Scientist: The target is the ribonuclease H-like domain protein from Pariacacavirus.

Target sequence: MITILAIDQSMTGSGVCVLEHMPHAGGGIGPSEITHIEVIRTSKVLDDFVLDTHARASFIGKRLVEIIEMTKPDFIVFETPSLASKGNATRTLPMLLGSLLAQMKDYLAKEDVKLFTVPPTSLKKFATGKGNCDKDAMVEAIREHDTEYYEGLIAIPKSKGRYDLADAYWLSQWVLHNELD

Starting minibinder: MLGLLYALYEEFMKGAGENMKKTAKELLKKFEERIAKAKTPEEQLEVVERAVRVMRFVANVLEVDDEAERRRR

Backbone model:
């Protein structure tokens, strides 16, 4: 059994999707099951930009380390921070990713643990066929791929992590189909 | 199978926050309609099993979020 931990990290809502996969000995993709989902939320807690970013990244990383201890993932995948990000995200997303990787460094040092990052355009092209699709397209593409996940996703208000969980879903599928298939 | 669906709904409502309550009521209506359209007991059971998994999905997202919001205040 192979466990994939997928994170669509952001300061306000980090989508988390844990996928368990049973390799098929005869080739092709074996069965998989999503065993954990979560949205890790933070909001501003300090006036100073650097201290606030550090405090929120520490909170997110602490929760991710707890999830790692519970699920023992073989593969961890993040979205690559985009230079097309707007506002403070241009600075905070690289700072966040760096902080998260540092907090899980001992786990990542294990020989049988692999880390991937996936550019946003690559993820969108994988999910929808278009590298420049919008967030609604990322959600809608799930409908025919995993109807049950889709039904849960659209029941959640947009402000409560719908898009974050859609991207986390596609990150888990990216690893499944590009690194394990 | 409607009785099993209502029992499931009541279980998810224990201690539920406002976001979860609103969402669960909407899901209940949708799954009631699906059970009414199912032609066999096996199909009805599949609808209930789907309802369990979808409500658990939503609870995992909304109950954690509501708890975190209360603690930040």
């Amino acid at each position: 059994m192979i466990t994939i931990l997928a994170i669509d990290q952001s300061m306000t809502g980090s989508g988390v999707c844990v996928l368990e996969h049973m390799p098929h000995a005869g080739g092709g993709i074996g069965p998989s099951e999503i065993t954990h989902i979560e949205v890790i939320r933070t909001s501003k807690v300090l006036d100073d930009f650097v201290l606030d970013t550090h405090a929120r990244a520490s909170f997110i990383g602490k929760r991710l380390v707890e999830i790692i201890e519970m699920t023992k993932p073989d593969f961890i995948v993040f979205e690559t921070p985009s230079l097309a990000s707007k506002g403070n995200a241009t600075r905070t997303l690289p700072m966040l990713l760096g902080s998260l990787l540092a907090q899980m460094k001992d786990y990542l040092a294990k020989e049988d643990v692999k880390l991937f990052t996936v550019p946003p355009t690559s993820l969108k092209k994988f999910a929808t066929g278009k590298g420049n699709c919008d967030k609604d397209a990322m959600v809608e593409a799930i409908r025919e791929h995993d109807t049950e996940y889709y039904e849960g996703l659209i029941a959640i208000p947009k402000s409560k992590g719908r898009y974050d969980l859609a991207d986390a879903y596609w990150l888990s599928q990216w690893v499944l189909h590009n690194e394990l298939d | 199978m409607l009785g099993l669906l209502y029992a499931l709904y009541e279980e998810f409502m224990k201690g539920a926050g406002e976001n979860m309550k609103k969402t669960a009521k909407e899901l209940l209506k949708k799954f009631e309609e699906r059970i009414a359209k199912a032609k066999t007991p096996e199909e009805q059971l599949e609808v209930v099993e789907r309802a369990v998994r979808v409500m658990r999905f939503v609870a995992n997202v909304l109950e954690v979020d509501d708890e975190a919001e209360r603690r930040r205040r």

Colleague: All structures and binding effects here are predictions, not measurements.

Scientist: What does R50→Y + E69→W do to the binder?

Colleague: Computed binding stays about level, so the starting sequence remains the working design. Y50 gives up salt bridges to target E148 and E151 but touches both and hydrogen-bonds to E151. W69 trades a bridge to target K160 for a patch including V45, R56 and F59. Gains and losses may cancel.

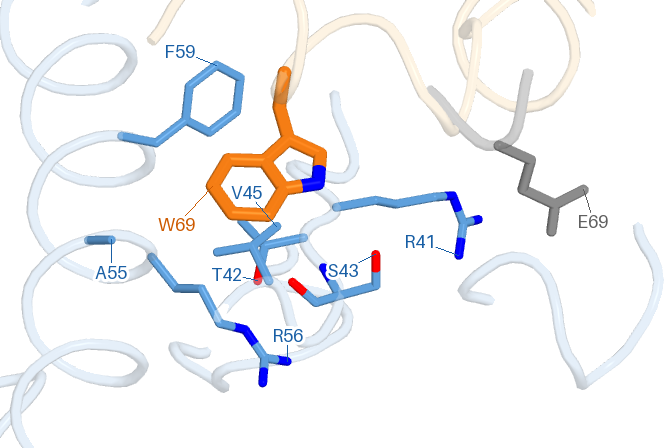
E69→W near target V45, R56 and F59, with the old binder overlaid on the new pose (old side chain gray, new orange, target blue). Throughout, dashed lines are the polar contacts of just the one model drawn; only those that persist from model to model count as bonds in the text.

Scientist: And F57→M + V64→K + D65→A?

Colleague: That mutant comes out ahead in the prediction and becomes the working design. M57 keeps target I37, Y149 and G152 but lets go of L153 and I156. K64 reaches target E38, though near the like-charged R63, while A65 loses bridges to target R41 and K160. No single substitution can take the credit.

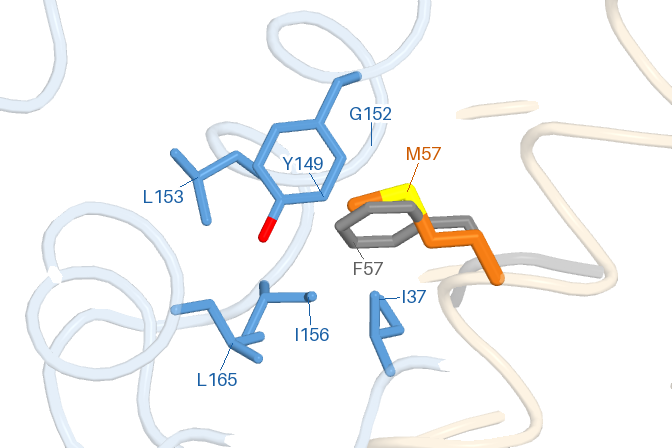
F57→M among target I37, Y149, G152 and L153.

Scientist: What about R53→Y + V54→N + V58→K?

Colleague: A large predicted loss, with no reliable bound arrangement. Binder R53 had paired with target E148, V54 lay against E151, and V58 against G152 and I156. Burying polar or charged groups in place of those valines is plausibly costly.

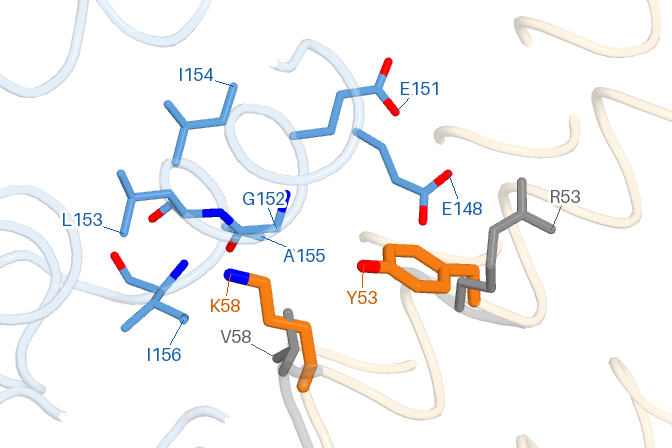
V58→K and R53→Y overlaid on the earlier pose, near target E148, G152 and I156.

Scientist: How does N19→Q + V54→Y fare?

Colleague: Computed binding drops sharply. Q19 loses contact with target K160. Y54 meets target E148 and Y149 instead of E151, and the bridges from binder R50 to E151 and binder R53 to E148 disappear. The bulky ring may disturb this charged cluster.

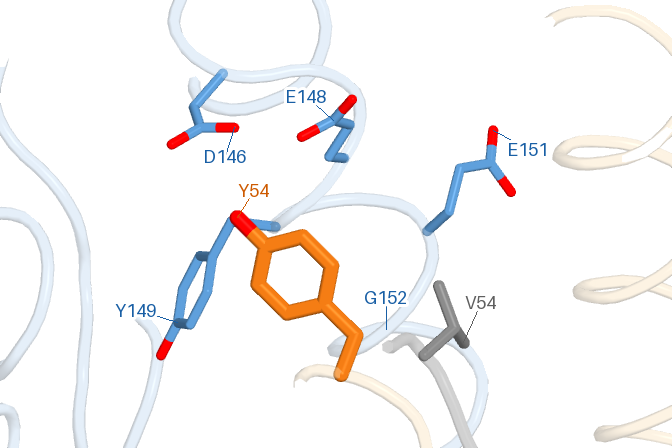
V54→Y beside target E148, Y149 and E151.

Scientist: And R50→K + L62→D?

Colleague: It falls far behind in the prediction. K50 pairs with target D146 rather than E148 and E151, and binder R53 also loses E148. D62 turns leucine's contact with target K160 into a salt bridge, but the new charge pairs apparently cannot replace the old arrangement.

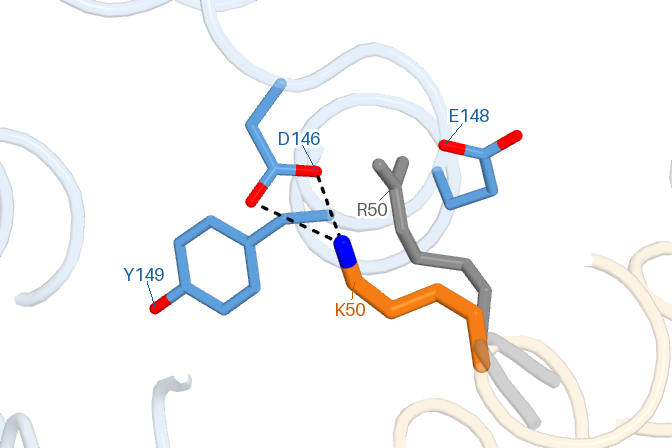
R50→K near target D146 and E148, with the old binder overlaid on the new pose.

Scientist: What happens with N60→K + A68→E?

Colleague: A predicted gain, and both substitutions are kept. Binder position 60 moves its hydrogen bond from the target's I37 backbone to H36. E68 forms a salt bridge with target R41, which alanine only touched, and binder K64 now pairs with target E38. Matching charges along this strand probably helps.

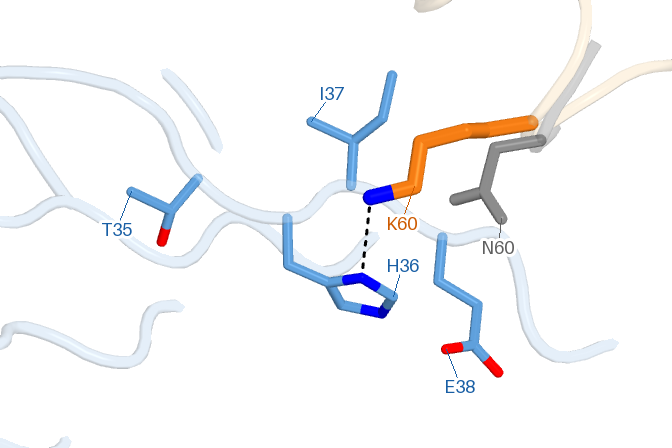
N60→K beside target H36 and I37.

Scientist: And M13→S + F31→Y?

Colleague: Computed binding goes up, making this the working design. Binder F31 only grazed target E151, whereas tyrosine, with its added hydroxyl, hydrogen-bonds to it. That is the likelier explanation, although S13, which like M13 has no lasting target contact, could contribute.

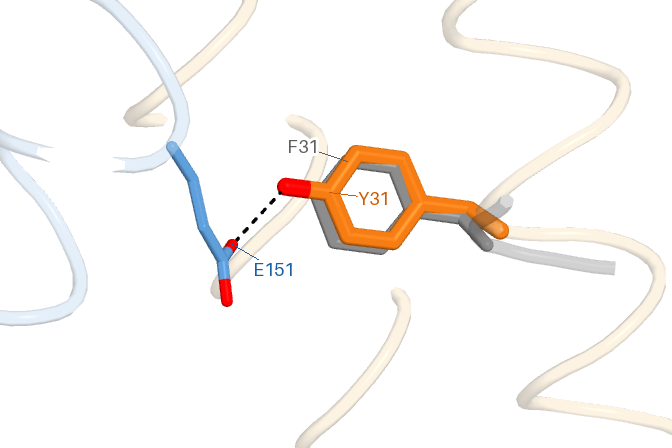
F31→Y beside target E151.

Scientist: What about V54→Q + K64→H?

Colleague: The predicted loss is large, and the binder's placement becomes uncertain. Binder V54 had rested against target E151, while K64 bonded to target E38 and the V39 backbone. Glutamine may fit poorly, and mostly neutral histidine is an unlikely stand-in for lysine.

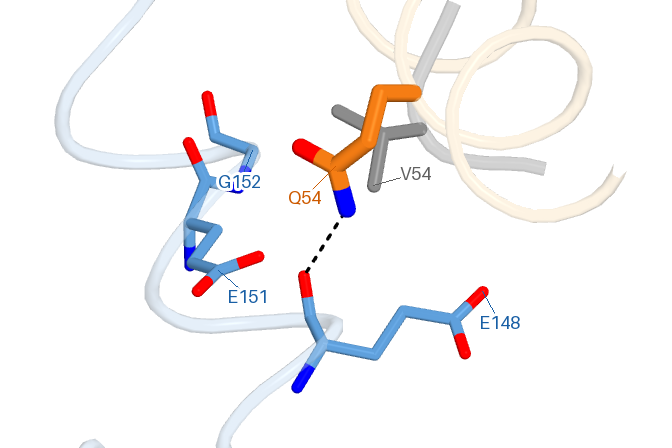
V54→Q near target E148, E151 and G152.

Scientist: How about K21→L + T23→A + E63→G?

Colleague: The prediction is essentially unchanged, and the working design stays. Binder positions 21 and 63 have no persistent target contact either way. A23 still touches target A155 without threonine's hydrogen bond to its backbone, suggesting that bond is dispensable.

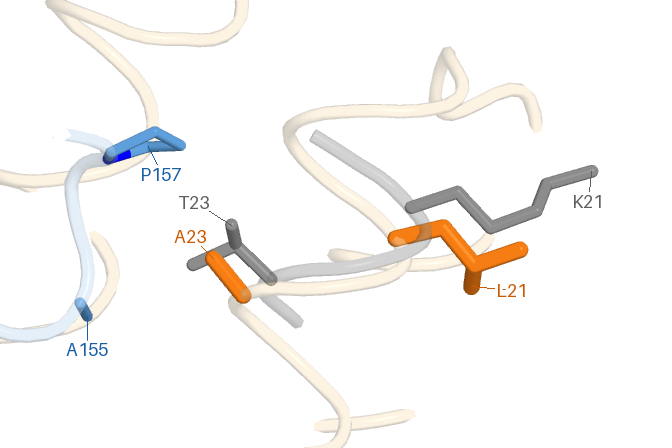
T23→A and K21→L, with target A155 and P157.

Scientist: And L27→F + K64→H?

Colleague: Computed binding goes down steeply. F27 loses leucine's contact with target A155. H64 merely brushes target E38, without the salt bridge or the bond to V39, and binder E68 separates from target R41. Either substitution could be responsible.

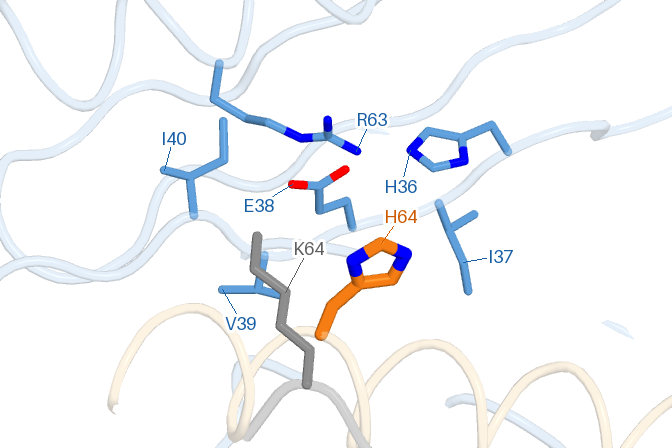
K64→H near target E38 and V39.

Scientist: What does E18→P + M20→F + R50→F do?

Colleague: It comes out behind in the prediction. F50 lies against target T147, E148 and E151 but cannot form arginine's salt bridges, and binder E68 loses its bridge too. Binder positions 18 and 20 stay off the target, though proline might strain their helix.

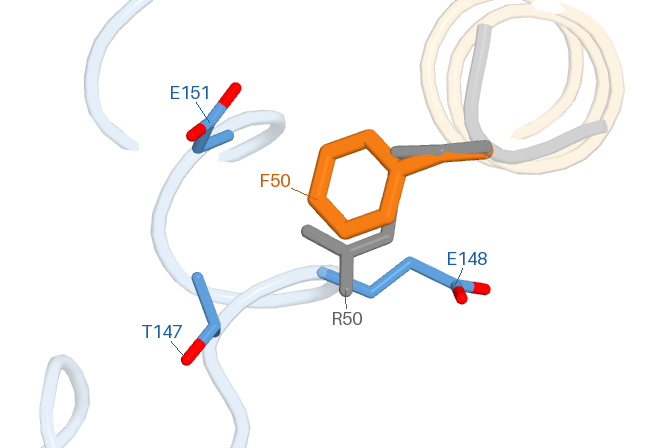
R50→F beside target T147, E148 and E151.

Scientist: And K30→M + V58→F + L62→D?

Colleague: A large predicted loss. M30 gains contact with target E151 and I154, and F58 spreads from target G152 onto I37, Y149, L153 and I156. However, D62 largely loses leucine's hold on target P157 and K160, and the binder shifts. The added bulk may displace it instead of improving the fit.

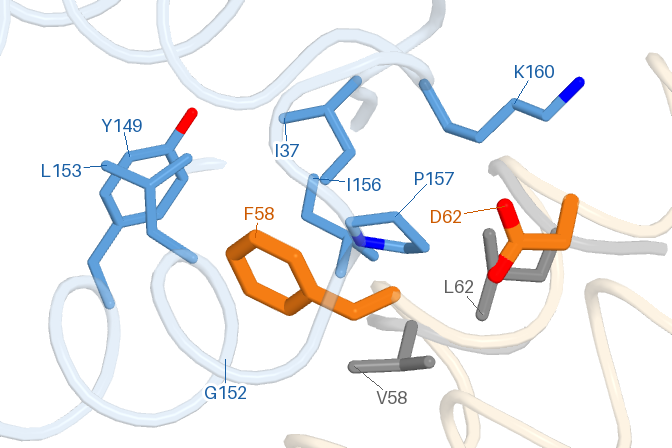
V58→F and L62→D near target G152, I156, P157 and K160.

Scientist: What about R53→M + V61→A?

Colleague: This mutant lands far behind in the prediction, without a dependable pose. Methionine cannot supply R53's salt bridge to target E148, and alanine probably underfills the hydrophobic site V61 occupied among target I37, I156 and L165.

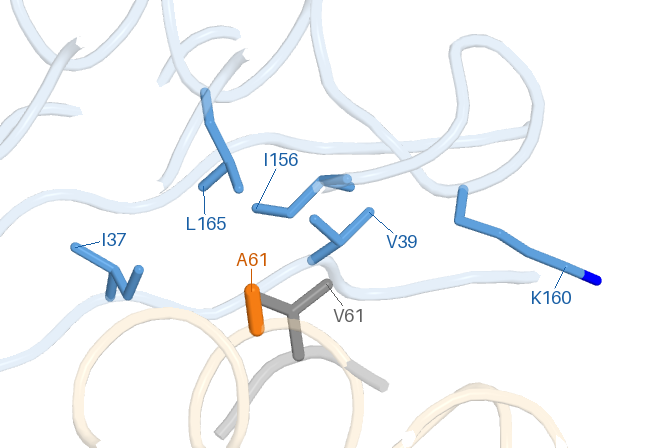
V61→A among target I37, I156 and L165.

Scientist: How does R50→F + K60→Q + K64→A compare?

Colleague: Computed binding goes down. F50 again replaces salt bridges with uncharged contact, and A64 loses target E38 and V39. Binder position 60, bonded to the target's T35 backbone in the working design, switches to that of I37. A new bridge from binder K30 to target E151 seems insufficient compensation.

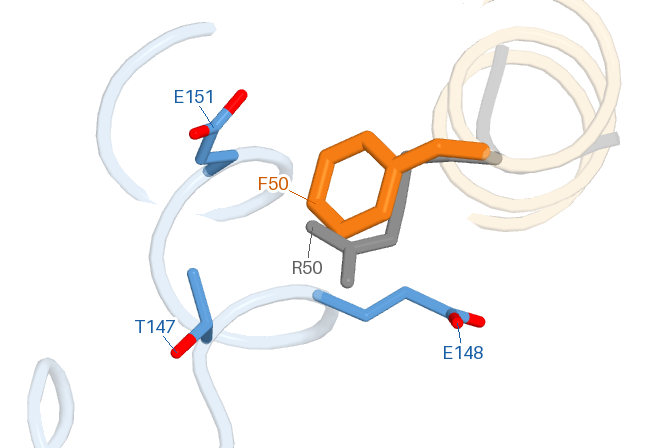
R50→F with target T147, E148 and E151.

Scientist: And R34→I + A65→Q?

Colleague: The prediction shows a large loss. Q65 engages target R41 and K160 more than alanine did, even bonding to the K160 backbone. But I34 loses the bridge to target E151, and binder R50 loses its bridge to E148, which may outweigh that gain.

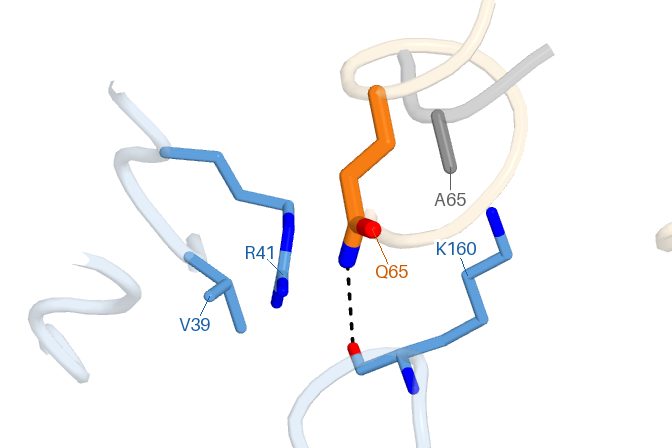
A65→Q near target R41 and K160.

Scientist: What happens with R34→T + R53→I?

Colleague: Computed binding declines. T34 no longer reaches target E151, while I53 touches target E148 without a salt bridge, and binder R50 also loses its bridge there. This acidic patch appears to prefer positive partners.

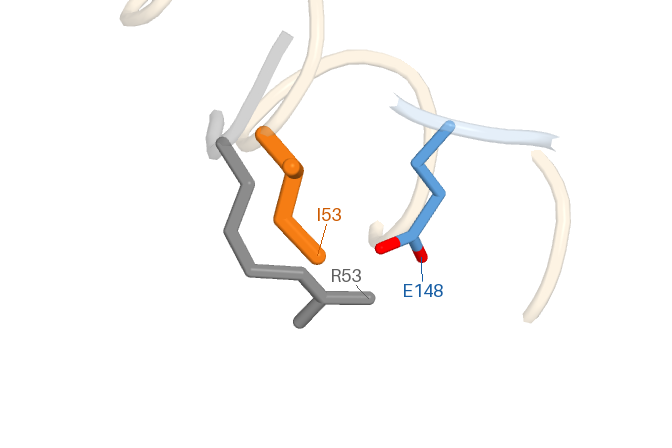
R53→I beside target E148.

Scientist: And R50→Y + K60→H + V61→Y?

Colleague: It trails far behind in the prediction, with no trustworthy pose to inspect. Y50 was tolerated in an earlier setting, so suspicion falls on Y61 overfilling valine's site at target I37, I156 and L165. Replacing K60, which bonded to target T35, could also matter.

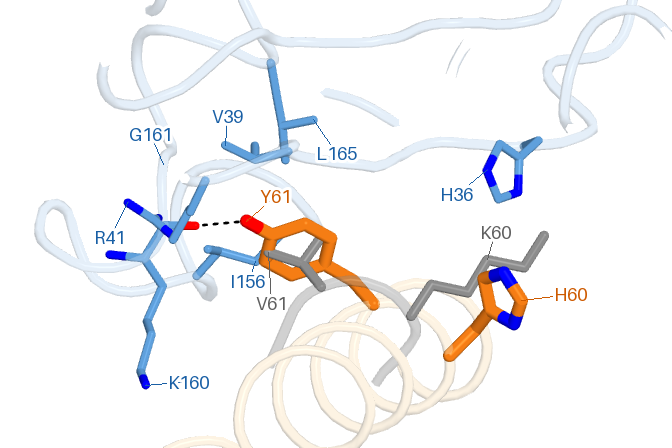
V61→Y and K60→H near target H36, I156 and L165.

Scientist: What about R50→D + K60→Q + A65→H?

Colleague: Computed binding falls a long way. D50 puts a negative charge beside target E148, probably turning attraction into repulsion. Q60 exchanges the bond to target T35 for contact with I37, and H65 leans on target R41 and K160. Meanwhile binder T23 and Y31 lose their hydrogen bonds to the target.

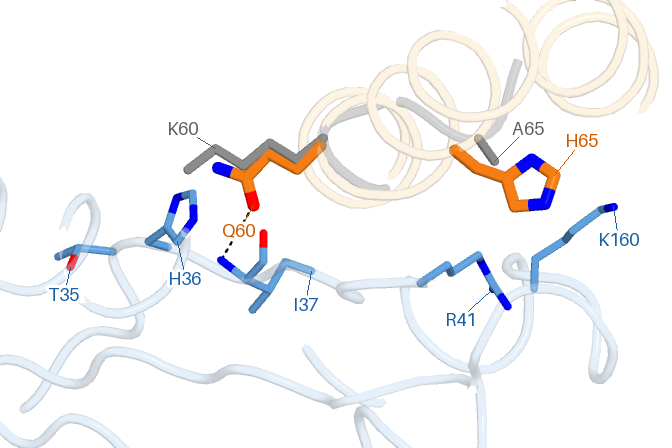
K60→Q and A65→H near target T35, I37, R41 and K160.

Scientist: Which design is best overall?

Colleague: The one carrying M13→S + F31→Y + F57→M + N60→K + V64→K + D65→A + A68→E, which comes out far ahead of the start in the prediction and has a confidently modelled interface.

Final sequence: MLGLLYALYEEFSKGAGENMKKTAKELLKKYEERIAKAKTPEEQLEVVERAVRVMRMVAKVLEKADEEERRRR

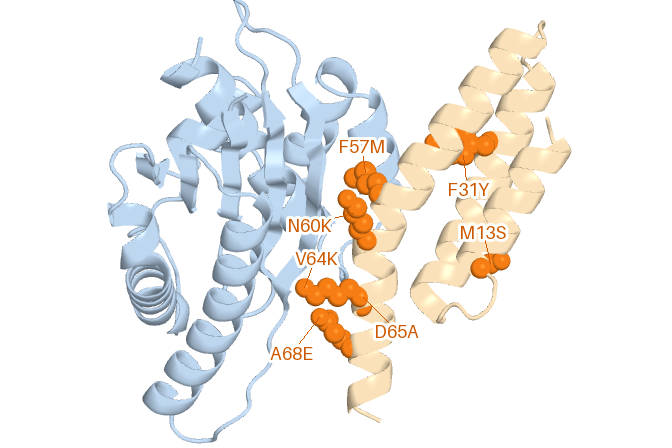
The final complex, with the target pale blue, the binder pale orange and side chains changed from the start as orange spheres.

Scientist: So what does this target want from a binder?

Colleague: The predictions favor a closely fitting nonpolar center flanked by complementary charges, though substitutions always came in groups, so individual roles are inferred. On the binder's third helix, M57 and V61 cover the target patch of I37, Y149, L153, I156 and L165, supported by V54, V58 and L62. From the second helix, T23 and L27 meet target A155.

On one flank, binder R34, R50 and R53 supply positive charge to target E148 and E151, and binder Y31 adds a hydrogen bond. On the other, binder K64 and E68 pair with target E38 and R41, binder K60 bonds to the same strand, and alanine suits binder position 65. Binder E69 pairs with target K160 but appears replaceable.

The predictions argue against bulkier or polar residues at binder positions 54 and 58, shrinking or enlarging V61, aspartate at 50 or 62, and removing the positive charge at 34, 53 or 64. They favor preserving the central fit and the surrounding charge pairs over simply adding contact.